The target was a polymer-forming cytoskeletal protein from the FCB group.

Target sequence: MARRSIHPYRGRPATSSGDRRVVALSAESIHAESATVIGQGSSMVGTLEVGHIVHVEGSFRGTLRTPARLDVGEEGLVEAERLEVGEAIVRGRVSGHLQATRTIHFTATAAFRGSVHTPRLVIEEGARLDVTDAPEEEAVTEDEAPAG

Starting minibinder sequence: SSAREFLRRLRELPPDGEESLPAVDRQDLINEAVRELERMRREGIRLRVELDAERNRATLIMERPDGRRYEGTAVREGDRWRLRKRRLPAR

The predicted pose of the binder on its target:
Amino acid sequence: MARRSIHPYRGRPATSSGDRRVVALSAESIHAESATVIGQGSSMVGTLEVGHIVHVEGSFRGTLRTPARLDVGEEGLVEAERLEVGEAIVRGRVSGHLQATRTIHFTATAAFRGSVHTPRLVIEEGARLDVTDAPEEEAVTEDEAPAG
Amino acid sequence: SSAREFLRRLRELPPDGEESLPAVDRQDLINEAVRELERMRREGIRLRVELDAERNRATLIMERPDGRRYEGTAVREGDRWRLRKRRLPAR
């Protein structure tokens, strides 16, 4: 009975033929989709508008829009006037107005300053939130001047 | 605000208690929840919060400094929120 002392994949004689067939990919394999990664030690300033996941392990300043997920790592820093995302997972530092169409999740290491707008909010113990007054952008001014 | 009163009533609910309160605006509830969380943190209470407007549900897991844990649940039924608090086993 062969046990774990032998890995089945360790160079077992794969008598390779020239007929190397393409292995059918699973559904999870086709989700190896695009992602934007601002790596540790990198800094980006500007407007980022993408349709896929954004990982911030370094520094971003500006405006960010994605219908997908924003992941801010423990070393990540995001300073934005406005973040419009599908969902957000925050482990690092974020400041600004964070707006999600689905979920904002502040993990235990998160530090946030600003305002939030989301249908679903999850806050883990340990997260530090410093909520400031939201900007007055939602104010619908009923400025219906009478005809006069 | 009615959101502040909603959270105060949830905090004051005795274990295994129930209470029915008027519905509050979703964003107001989020804003007041964040402020209340900071107050409770200063009291040494560890919190996990889940507010889900689409499912008309809010859940608050509270752990006191002595390790006792409670779950506060609010579920919207029509124009009212039904609040319930239960004791949880230790972790």
């Amino acid at each position: 009975m062969a046990r774990r002392s032998i890995h089945p994949y360790r160079g077992r004689p794969a008598t390779s033929s020239g007929d190397r067939r393409v292995v059918a990919l699973s559904a999870e394999s086709i989700h190896a989709e695009s992602a934007t990664v601002i790596g540790q030690g990198s800094s980006m300033v500007g407007t980022l508008e993408v349709g896929h996941i954004v990982h911030v392990e370094g520094s971003f300043r500006g405006t960010l829009r994605t219908p997908a997920r924003l992941d801010v790592g423990e070393e990540g820093l995001v300073e934005a006037e406005r973040l419009e995302v599908g969902e957000a997972i925050v482990r690092g530092r974020v400041s600004g107005h964070l707006q999600a169409t689905r979920t904002i999740h502040f993990t235990a290491t998160a530090a946030f300053r600003g305002s939030v707008h989301t249908p679903r909010l999850v806050i883990e113990e340990g997260a530090r939130l410093d909520v400031t007054d939201a900007p007055e952008e939602e104010a619908v001014t009923e400025d219906e001047a009478p005809a006069g | 605000s009615s959101a502040r009163e909603f959270l105060r009533r949830l905090r004051e609910l005795p274990p295994d208690g129930e209470e029915s309160l008027p519905a509050v605006d979703r964003q107001d509830l989020i804003n007041e929840a964040v402020r209340e969380l900071e107050r409770m943190r200063r009291e040494g209470i560890r919190l996990r919060v889940e507010l889900d407007a689409e499912r008309n549900r809010a859940t608050l897991i509270m752990e006191r400094p002595d390790g006792r844990r409670y779950e506060g649940t609010a579920v919207r039924e029509g124009d009212r929120w039904r609040l319930r608090k239960r004791r949880l086993p230790a972790r």

Every structure and outcome here came from a computer prediction, and none was measured in a lab.

We began with the binder mutation L47N, which was predicted to be roughly affinity-neutral. Position 47, on the binder's second strand, made a backbone-to-backbone hydrogen bond with target E125. Asparagine kept that bond, which probably explains why the side chain mattered little. The starting design remained the running best.

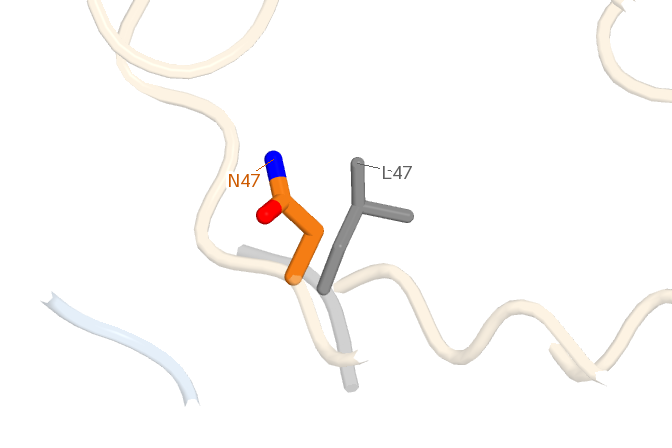
L47N, with the old side chain gray and the new one orange; target residues, blue in close-ups, lie too far away to be drawn here. These views use one predicted model apiece and draw its polar contacts as dashes; the text goes by what most predictions agree on, which may be fewer bonds.

Round two combined I30L, R35E and R48E, and the variant's affinity was estimated to be far lower than that of the running best. On the binder's second helix, I30 had rested against target T118 and L121, while R35 had grazed target D133. On its second strand, R48 had formed a salt bridge with target E124. The variant could not be placed reliably on the target. Repulsion from E124 was a plausible cause, but no mutation could be singled out.

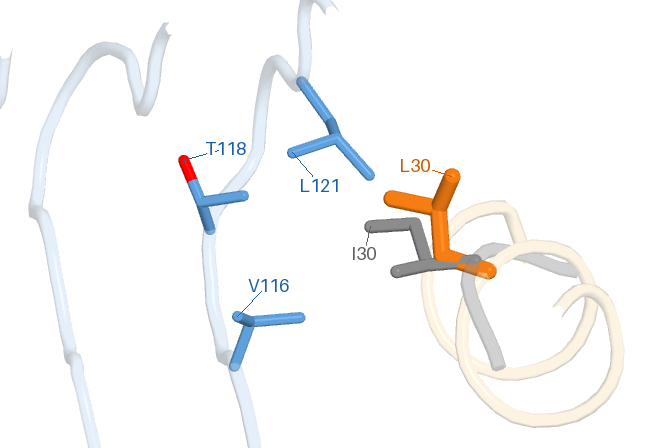
I30L, overlaid on the earlier design's pose, with target V116, T118 and L121.

After L37R, in round three, the binder showed a large predicted gain in affinity. Leucine, on the second helix, had leaned against target I123. Arginine preserved that contact and added hydrogen bonds to the target backbone at E124, E125 and A127. Its long stem and hydrogen-donating tip apparently suited this loop well enough to outweigh losses elsewhere: the salt bridges of binder R46 and E50, and the backbone bond of L47. This became the running best.

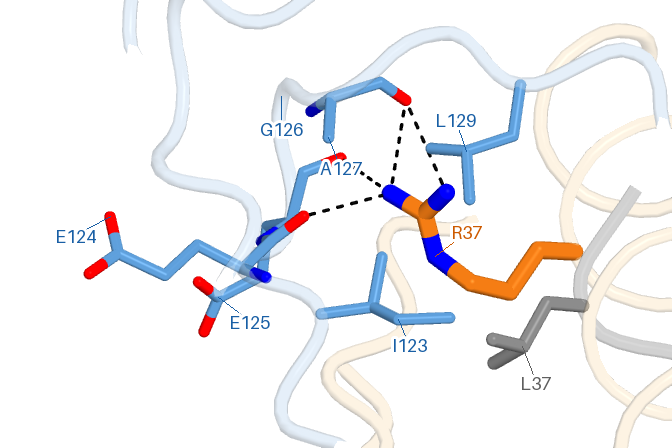
L37R beside target I123, E124, E125, G126, A127 and L129.

Round four brought E38I, which, we should note, was predicted to weaken affinity sharply. The glutamate, also on the second helix, had hydrogen-bonded to the backbone of target L129. An isoleucine side chain cannot do that, and it only brushed L129, so the missing bond was the likely cost.

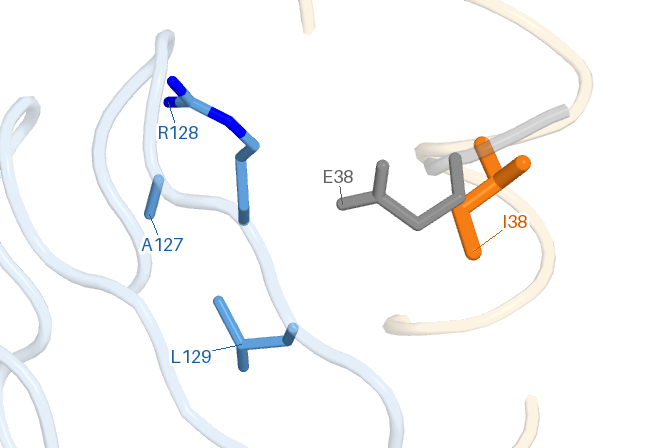
E38I with target A127, R128 and L129.

In round five, the computed effect of R26W on binding was positive. Arginine at this second-helix position had found no lasting partner on the target. Tryptophan hydrogen-bonded to the backbone of target T118 and lay against P119. Aromatic rings pair well with proline, which may explain the benefit. We carried R26W forward alongside L37R.

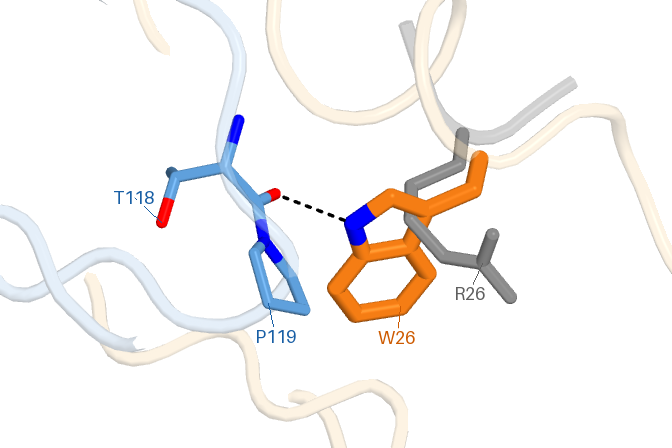
R26W next to target T118 and P119.

With I30S, R35H and R46S, in round six, the binder was predicted to hold the target less firmly. Serine 30 only skimmed target T118 and L121, where isoleucine had fitted snugly, and serine 46, on the second strand, gave up most of arginine's contact with target E125. Binder H35 did settle against target V131, and binder N31 gained contacts with target S115 and V116, but these seemingly did not make up for the smaller side chains.

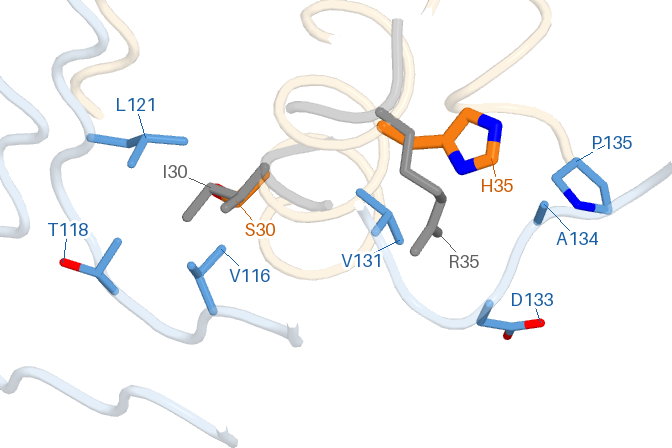
R35H and I30S, with the old binder overlaid on the new pose, near target V116, T118, L121, V131, D133, A134 and P135.

Round seven's mutant, Q27P, was classed by the prediction as affinity-reducing. Glutamine had hydrogen-bonded to the backbone of target V116 and nestled against H117, whereas proline made no persistent contact. Its side chain offers no hydrogen bond, and it may also have strained the second helix.

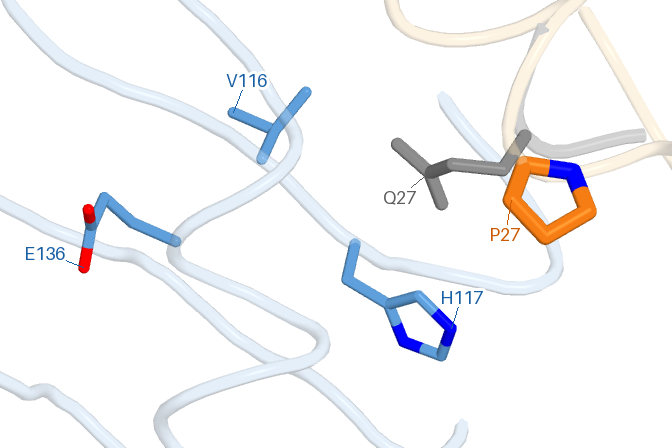
Q27P with target V116, H117 and E136.

For D25T, Q27E and A53L, in round eight, estimated affinity fell far below that of the running best. Binder D25, in a loop, had lacked a regular partner, but Q27 had bonded to target V116, and A53, just past the second strand, had met target P119 through both packing and a backbone bond. No dependable arrangement of the complex emerged, so the contacts could not tell us which mutation was responsible.

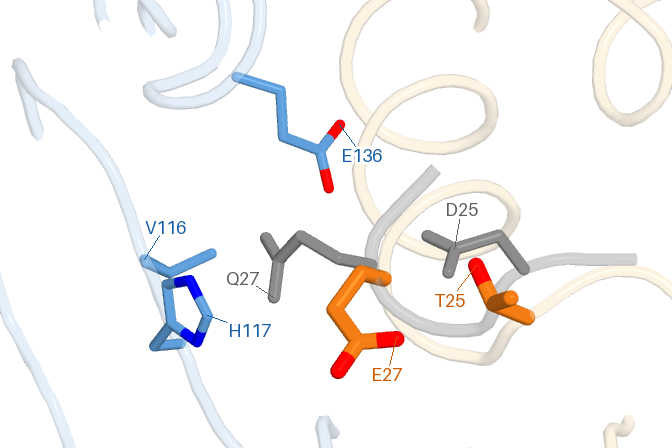
Q27E and D25T, overlaid on the earlier design's pose, with target V116, H117 and E136.

After R35Q, in round nine, predicted affinity stayed about level with the running best. Arginine had only skirted target T132 and D133, and glutamine made similarly faint contact with target V131. This helix position seemed to lie at the rim of the interface, and we kept the arginine.

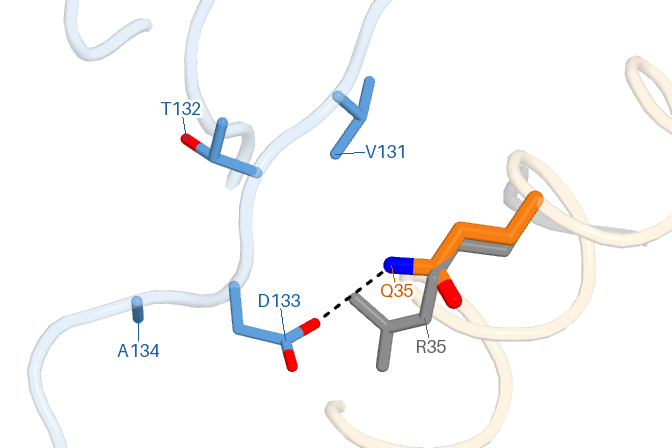
R35Q near target V131, T132, D133 and A134.

Round ten joined R37A, L51S and A53R, a combination computed to weaken affinity. Alanine 37 still touched target I123 but lost arginine's hydrogen bonds to the target loop. Serine 51, on the second strand, retained its backbone bond to target L121 without leucine's packing. Arginine 53 engaged target P119 as alanine had, although binder W26 no longer lay against that proline. Any of these losses could have contributed.

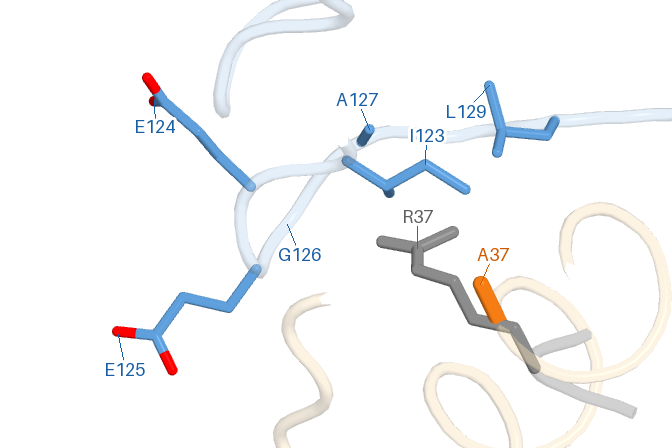
R37A with target I123, E124, E125, G126, A127 and L129.

The modelled effect of V49M, in round eleven, was essentially neutral. Both hydrophobic residues sat against target I123 and bonded to it through the strand backbone. Elsewhere, binder L47 recovered its backbone bond, and R48 and E50 formed salt bridges, while binder I30 lost contact with target L121 and R48 with target E125. These shifts may have cancelled out, and valine stayed.

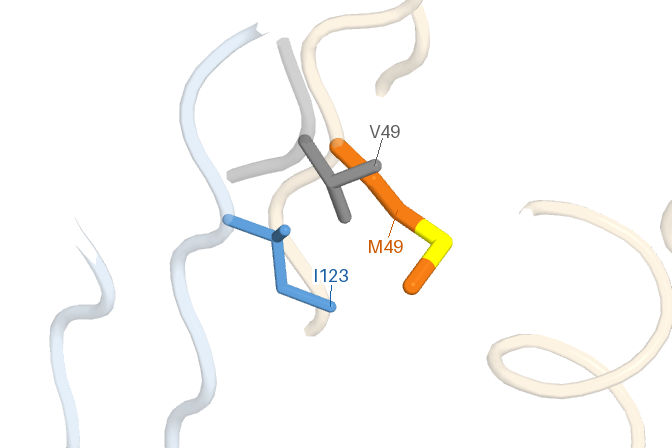
V49M beside target I123.

With L7W, L47N and R64Y, in round twelve, the binder was predicted to hold the target more firmly. Leucine 47 had been making only glancing contact, whereas asparagine restored the backbone bond to target E125. Binder R48 and E50 formed salt bridges with target E124 and R120, respectively, though R48 and V49 lost some packing. Positions 7 and 64, on the first helix and third strand, had no sustained target contact before or after.

Why the gain? The contacts did not settle it: L47N alone had been neutral earlier, and V49M had restored the same bonds without benefit. All three mutations entered the running best together.

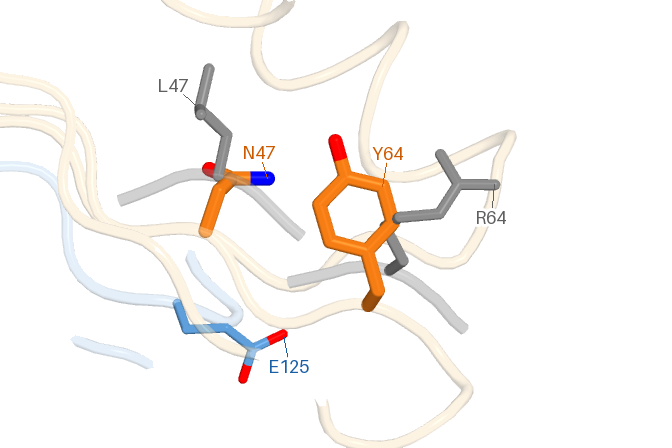
L47N and R64Y with target E125.

Round thirteen's A53S fell into the affinity-neutral class of predictions. Serine preserved the loop's packing and backbone bond with target P119 and added a hydrogen bond to that residue's backbone. Binder R46 also regained its salt bridge with target E125. Polar groups give up bonds to water when they pair, perhaps leaving little net reward. Alanine stayed.

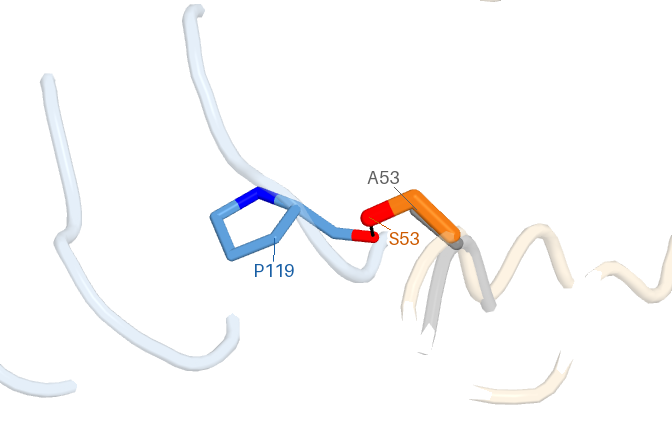
A53S next to target P119.

In round fourteen, the I30K, V34L and E50A variant had a far lower estimated affinity than the running best. Lysine 30 still met target L121 but traded packing on T118 for a hydrogen bond to its backbone, and binder W26 lost its own bond there. Alanine 50, on the second strand, surrendered the salt bridge to target R120 and most contact with V122. Leucine 34, on the second helix, covered target L129 and V131 as valine had, making the other two mutations likelier, though unproven, causes.

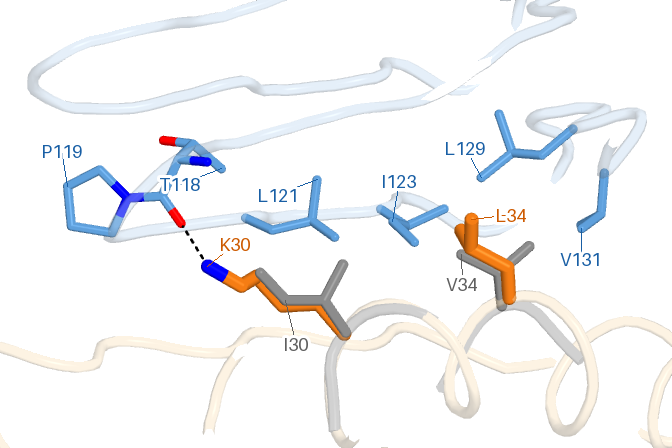
V34L and I30K, with the old binder overlaid on the new pose, among target T118, P119, L121, I123, L129 and V131.

After Q27F, R46E and L51G, in round fifteen, the binder showed a predicted loss in affinity. Phenylalanine lay against target H117 and T118 but dropped glutamine's bond to V116, a residue that binder N31 now engaged. Glutamate 46 scarcely reached the like-charged target E125. Glycine kept the backbone bond to target L121 but had no side chain to pack there, and the salt bridges of binder R48 and E50 disappeared. A more flexible strand was one possible explanation.

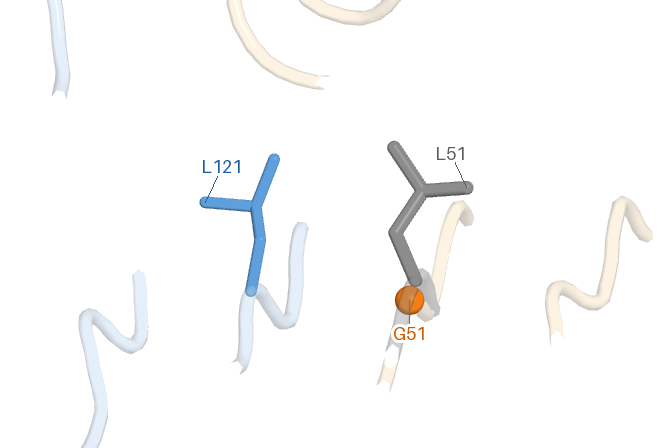
L51G beside target L121.

As for V34I, in round sixteen, it left predicted affinity much as it was. Isoleucine maintained valine's contacts with target L129 and V131 and also reached L121. This hydrophobic patch apparently accepted the extra bulk without rewarding it, so valine stayed.

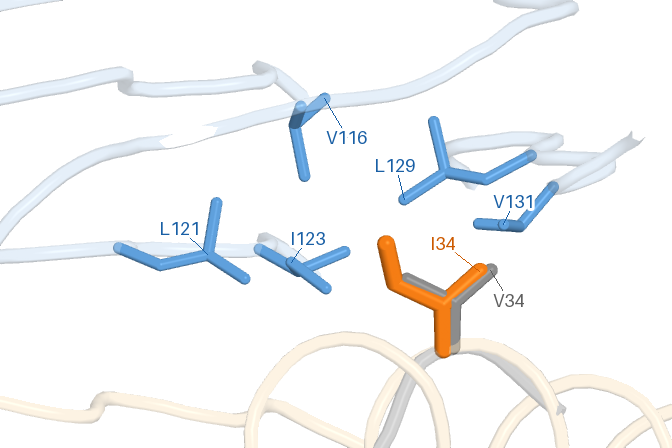
V34I, with the old binder overlaid on the new pose, among target V116, L121, I123, L129 and V131.

The overall best was therefore the design from round twelve, carrying L7W, R26W, L37R, L47N and R64Y. It was predicted to bind far better than the start, and its interface was modelled with confidence.

Final sequence: SSAREFWRRLRELPPDGEESLPAVDWQDLINEAVRERERMRREGIRNRVELDAERNRATLIMEYPDGRRYEGTAVREGDRWRLRKRRLPAR

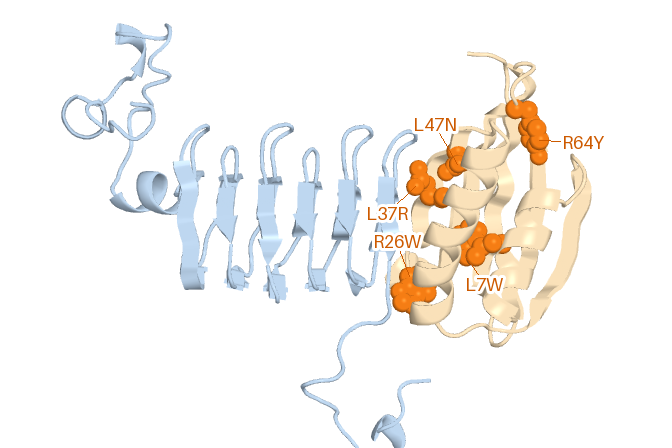
The whole final complex, with the target pale blue, the binder pale orange and side chains that differ from the start as orange spheres.

So what did this target want? The predictions favored a binder strand and adjoining loop whose backbone at positions 47, 49, 51 and 53 paired with target E125, I123, L121 and P119. Complementary charges flanked that pairing, with binder R48 facing target E124, and binder E50 and D52 facing target R120. On the second helix, hydrophobic I30 met target T118 and L121, while valine or isoleucine at 34 covered target L129 and V131.

Most clearly, the predictions favored helix side chains that could hydrogen-bond to the target's backbone: arginine at 37, tryptophan at 26, glutamine at 27 and glutamate at 38. They argued against proline at 27 and isoleucine at 38. Less certainly, because those mutations came in groups, they also argued against replacing I30, shrinking L51, or removing the complementary charges along the strand.